# Reshaping a minibinder against a lipocalin-like protein

The starting design was a 93-residue minibinder, modelled with its first helix and fourth strand lying against a lipocalin-like domain-containing protein from Flavobacteriaceae.

Target sequence: MKNTFLIIFIFGFLCCYAQKKSELIIGTWKYEKGIDLRTLEEKMSDENKEPLIIESDEKSDTFLTFNKEYIYYNKKEFGQWKIIKDSLLVYRKISKDKEHLDKKIRDEYLKDEFLVLKKDGIYLSKPYYLKIKKLVKETLEFGNEKRYSIYKRFK

Starting binder: MKPKSVLSEVQLEKLKFKLEFAAFQYDLGILADLSKKERIKELLQAADDGDGKIKFRYDSDNAEVDAKLIGDTLTLEIFEKNGKVRIAFVKLD

Folding the sequences together gives this model.
């Protein structure tokens, strides 16, 4: 009887802790479709900095895999990631072979805030911010408010 | 004012990342292939010449891209073998 209450209490605590978004996103996700709710005027605005895609591909073999450190896009390492509140941050590593970037190019990147200096002198790109619109066991939706992608957990 | 087809190395890297993230977000793997700096330079040159078609191989099939640069916006019309047509509008920084 006493051990039963302790086990239930510990299990309840671990279950709540295990539902963190960073743990839930781990695994492999299959692209389902893209959603674009923007008007034509919004899509063509000079303020729009993102690529506009006119046709979404409902049938796709795209897979995203998250482990603790990396995102893999179709089995290729794409970048590092972090979740802060409801944002997925994606960082691209400046090539290891270009760790000693041309000083002028590096200074231009830093002035433009395109680089983030990481521990040990390794440079990462400024993160690409994606809003997590939904993250549950079977469904991942991320992007921005009016333009986002839907993934389903694979397997 | 810079010529339309000439981008700095920083601008090329930014454009490369935009196309890679679009491929990532919207399942447009062909954009990831088009994001290579040499390919981008070919597209910009073709757009400047006004004869913007570039043929290439993607996923063991022939593909074609028609590129136009109007103001600071690069338009890529992408034709795949299965008859699928996709259009990408990419604003240059």

Along that helix, binder F17 rested on target R92, F114 and S125, while binder E20 formed a salt bridge with R92. Binder F21 lay against target F78, V90 and Y128, and binder F24 sat among target L64, I71, Y73, F78 and F142. The strand made backbone hydrogen bonds to target L52 and I54.

All structures and binding effects described here come from computation, with no experiment behind them. Each design was compared with the template, the best design up to that point.

## K16Y and E20Q

Together, K16Y and E20Q were predicted to bind worse. Binder K16 had sat near the like charge of target R92, which E20 paired with. The variant could not be placed reliably, but a neutral glutamine cannot keep that salt bridge, and its loss may have outweighed any relief from removing the lysine.

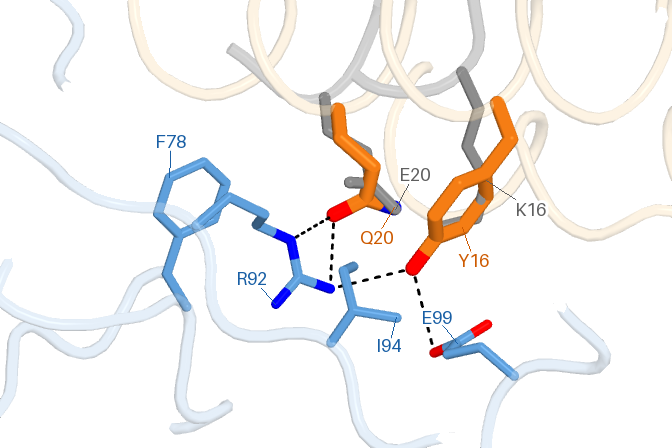
E20Q and K16Y near target F78, R92, I94 and E99, with old side chains in gray, new ones in orange and target residues in blue. Each close-up shows one of several predicted models, with close polar atoms joined by dashes; the description keeps to bonds found in a majority of the models.

## F17W, F24W and F89L

Computed binding went down with F17W, F24W and F89L. All replaced binder phenylalanines that touched the target, F89 at M44, L52 and I54. No dependable model of the complex emerged. The tryptophans may have been too bulky, particularly in the hydrophobic pocket around binder position 24.

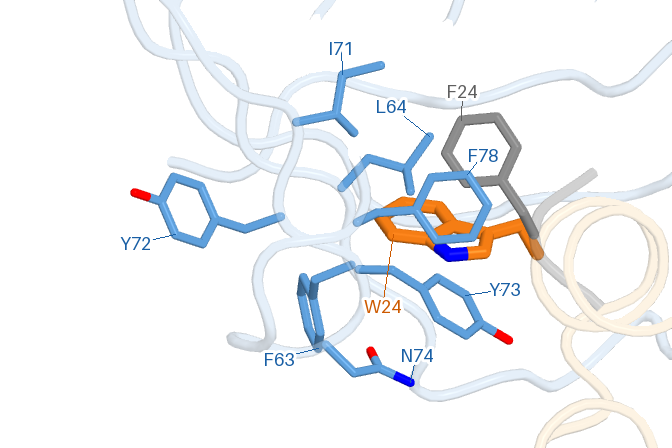
F24W laid onto the earlier design's pose, near target L64, I71, Y73 and F78.

## F24W and I87N

Pairing F24W with I87N also had a negative predicted effect, and the binding geometry was again uncertain. Binder I87 had lain against target I54, a poor partner for a polar asparagine. The repeat appearance of F24W cast suspicion on the larger ring, though it was never tested alone.

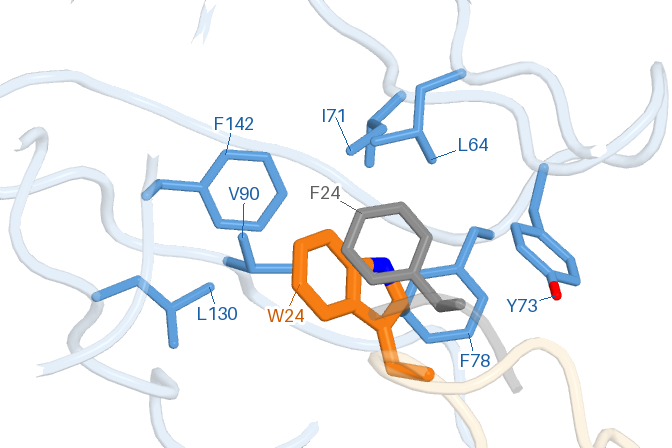
F24W among target L64, I71, Y73, F78, V90, L130 and F142.

## A23N and K37R

The combination of A23N and K37R was predicted to be harmful. Binder A23 had hydrogen-bonded to target Y73 through its backbone, and binder K37 lay near target K98, where arginine would preserve the charge clash. With no trustworthy placement for the variant, the contacts left the decline unexplained.

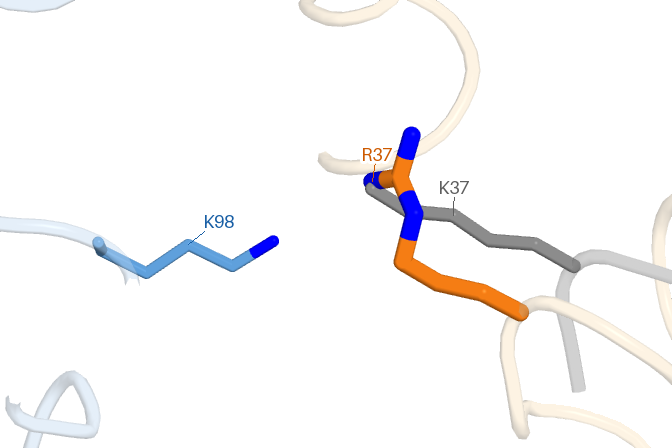
K37R beside target K98.

## F21M, D27S and E80R

With F21M, D27S and E80R, computed binding rose sharply, and this design became the template. Binder M21 kept the phenylalanine's contacts with target F78, V90 and Y128, while neighbouring F24 now reached V90 too. Binder S27 stayed against target Y31 and T62, trading the aspartate's hydrogen bonds for a backbone bond to S60.

Binder position 80, previously without a lasting contact, gained a salt bridge to target E58. Two acids had been removed near the target's acidic D57 and E58, so better charge matching is a plausible explanation, although no single mutation can take the credit.

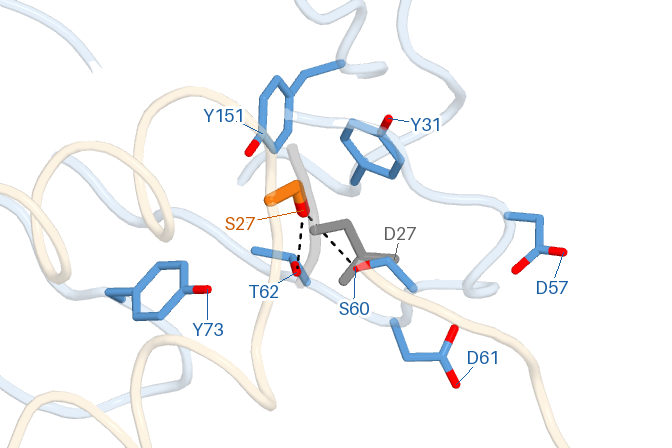
D27S near target Y31, D57, S60, T62, Y73 and Y151.

## V10I and F24D

The design carrying V10I and F24D was predicted to bind far worse and had no credible docked structure. V10I added only a little bulk against target E108 and Y109. F24D was the likelier cause, since it swapped a large ring for a small charged group at a hydrophobic site, where shedding water would be costly.

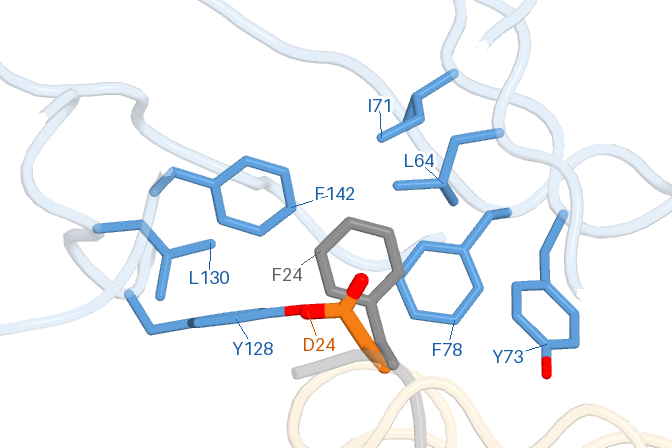
F24D among target L64, I71, Y73, F78, L130 and F142.

## E9N, M21P, I30V and R86L

The predicted effect of E9N, M21P, I30V and R86L was strongly negative. Binder E9, I30 and R86 had touched target I105, E58 and E55 respectively, and their replacements could not be located with confidence. Proline is a natural suspect because it lacks the backbone hydrogen a helix needs, and M21 sat within the main binding helix.

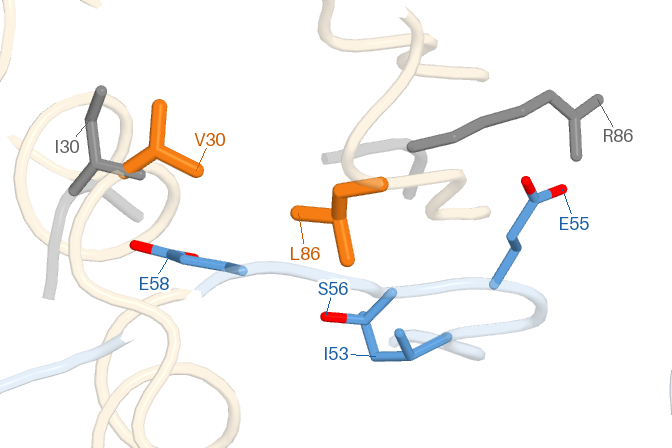
R86L and I30V near target I53, E55, S56 and E58.

## E20A, Y26V and L28M

Computed binding fell steeply with E20A, Y26V and L28M. Binder A20 touched target F78 but could not form the salt bridge to R92. Where binder Y26 had leaned on target I54 and R147, the short valine only grazed Y31 and S149. A new backbone hydrogen bond from binder M28 to target Y73 apparently did not make up for these losses.

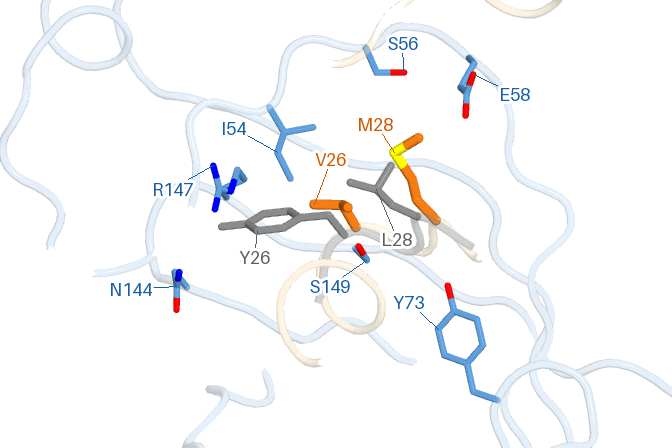
Y26V and L28M near target I54, E58, Y73, R147 and S149.

## E9M, A23W, Q25L and G83N

Taken together, E9M, A23W, Q25L and G83N were predicted to be very harmful. Several contacts appeared: binder M9 made a backbone hydrogen bond to target Y109, W23 met target Y73 and F78, and N83 touched target D57. However, binder L25 lost the glutamine's hydrogen bond to target Y128, and M21 slipped off target V90. The added bulk may have disturbed the seating of the helix.

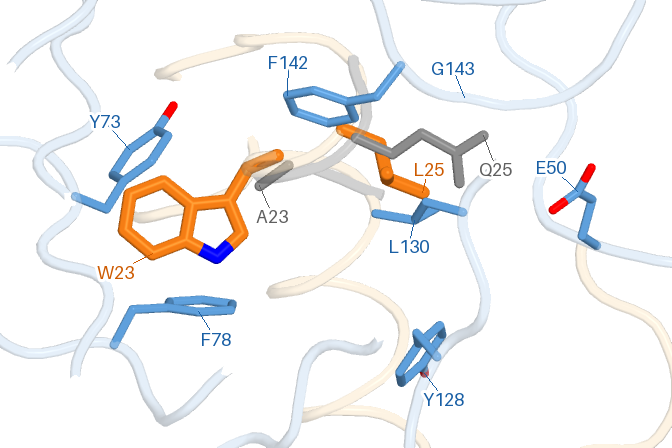
Q25L and A23W near target Y73, F78, Y128, L130 and F142.

## M21S, G50S and I87T

M21S, G50S and I87T produced a large drop in computed binding. Binder S21 reached only target Y128, leaving F78 and V90. Binder T87 made a backbone bond to target I54 but lost the isoleucine's packing on P51 and I54, while binder position 50 stayed out of steady contact. Reduced hydrophobic coverage probably explains the drop.

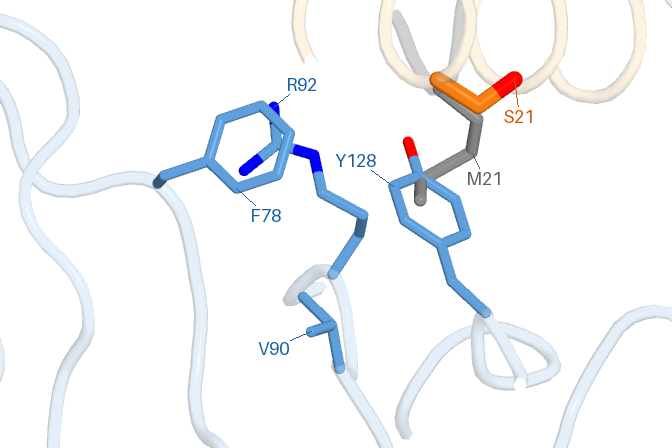
M21S near target F78, V90, R92 and Y128.

## E9D, M21R and A22S

The variant with E9D, M21R and A22S was predicted to bind worse. Binder D9 scarcely reached target I105, whereas S22 settled against target P51. Binder R21 found a salt bridge with target E50 and still touched Y128, but like serine it gave up F78 and V90, suggesting that this position is better used covering that nonpolar patch.

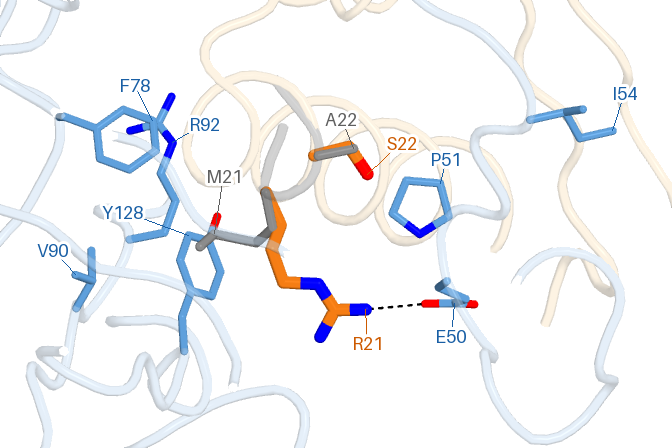
M21R and A22S near target E50, P51, F78, V90 and Y128.

## F17I and F89K

F17I and F89K were predicted to be helpful, and both passed into a new template. Binder I17 kept target R92, F114 and S125 and exchanged Y128 for I94, so an aromatic ring seemed unnecessary there. Binder K89 gave up packing on target P51 and made a backbone hydrogen bond with L52. Nearby, binder K84 formed a salt bridge with target E55. The gain may reflect a better-seated strand, a better fit at position 17, or both.

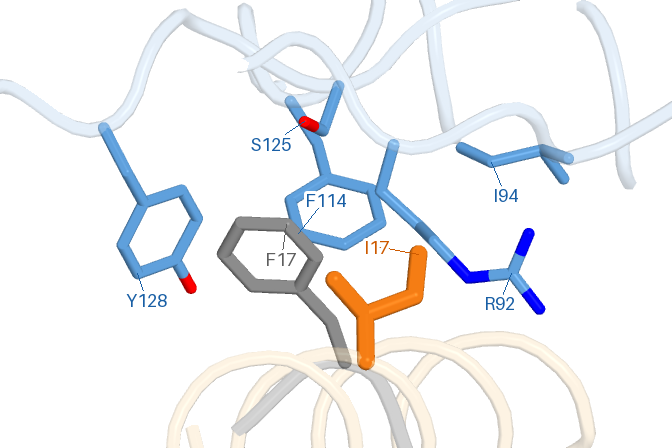
F17I near target R92, I94, F114, S125 and Y128.

## Q25D, Y26R, A32Y and R86I

Computed binding went up with Q25D, Y26R, A32Y and R86I, and the template took on all of them. Binder D25 retained its contacts with target L130 and S149, adding a hydrogen bond to Y128 and a salt bridge to R147. Binder Y32 lay against target Y73 and F78, where alanine had hardly reached. Binder I86 moved from target I54 to E58.

Binder R26 still packed on target I53 and R147, but brought positive charge close to R38 and R147. The new salt bridge and aromatic packing may have outweighed that repulsion.

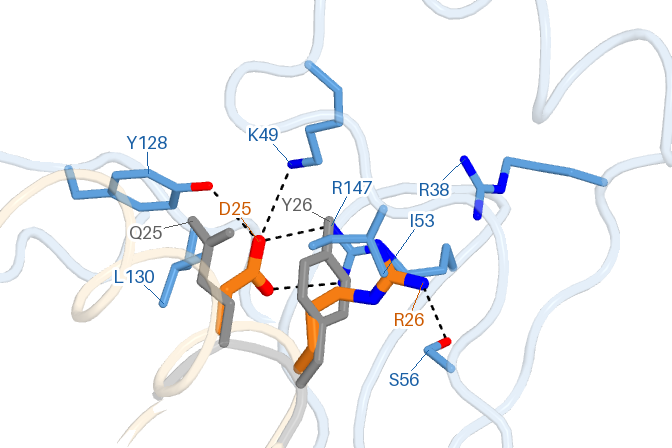
Y26R and Q25D near target R38, I53, Y128, L130 and R147.

## V10K, S27D and Y32S

V10K, S27D and Y32S had a strongly negative predicted effect. Binder K10 gained a salt bridge with target D112 but left E108 and F114. Binder D27 exchanged a hydrogen bond to target Y151 for its original ones to S60 and T62, while S32 lost nearly all the tyrosine's packing. Lost surface coverage and the return of an acid near an acidic target loop could both have contributed.

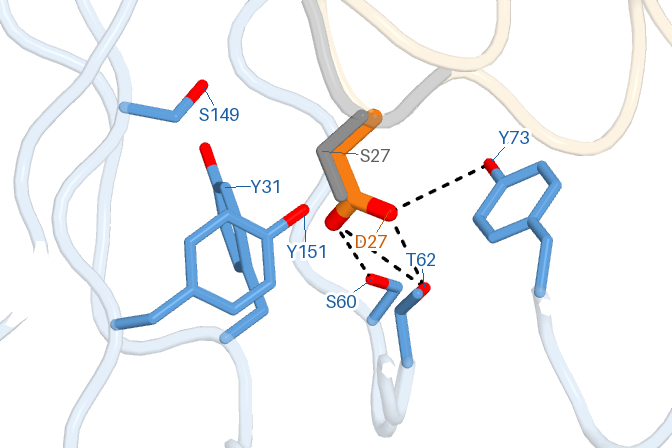
S27D near target Y31, S60, T62 and Y151.

## E20W and R26M

With E20W and R26M, the design was predicted to bind much worse. Binder M26 kept its packing on target I53 and R147 without the charge clash, which looked favourable. Binder W20 still touched target F78 and R92, but the salt bridge was gone, as was the one between binder K18 and target E50. Every replacement of E20 came in a losing design, which points to its charge, although other mutations always came along.

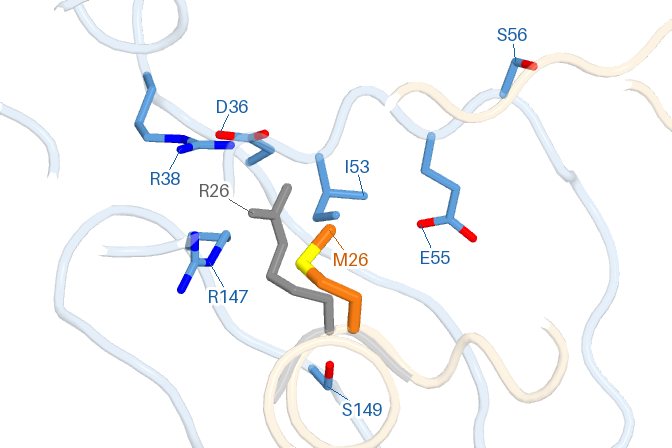
R26M near target R38, I53, E55 and R147.

## What this target wants from a binder

The best design carried F17I, F21M, Q25D, Y26R, D27S, A32Y, E80R, R86I and F89K. It had a confidently modelled interface and was predicted to bind far better than the start.

Final binder: MKPKSVLSEVQLEKLKIKLEMAAFDRSLGILYDLSKKERIKELLQAADDGDGKIKFRYDSDNAEVDAKLIGDTLTLEIFRKNGKVIIAKVKLD

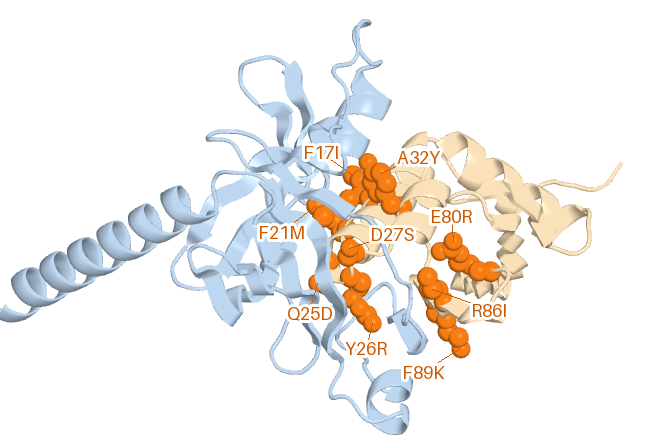
The final complex, with the target in pale blue, the binder in pale orange and side chains that differ from the start as orange spheres.

The predictions favor a hydrophobic centre on the binder's first helix: phenylalanine at 24 in the pocket lined by target L64, I71 and F142, methionine at 21 across target F78 and V90, and isoleucine at 17 against target F114. Tyrosine at binder position 32 extends this packing over target Y73 and F78.

Around that centre, they favor complementary charges, with binder E20 facing target R92, binder D25 facing target R147, and binder R80 facing target E58. A small neutral residue appears to suit binder position 27, and a long side chain position 26. The fourth strand is best kept paired with target L52 and I54, with a hydrophobic residue at binder position 87.

The computed results argue against tryptophan or aspartate at binder position 24, proline or polar residues at 21, and removing the acid at 20. Since mutations always came in groups, these preferences remain inferences.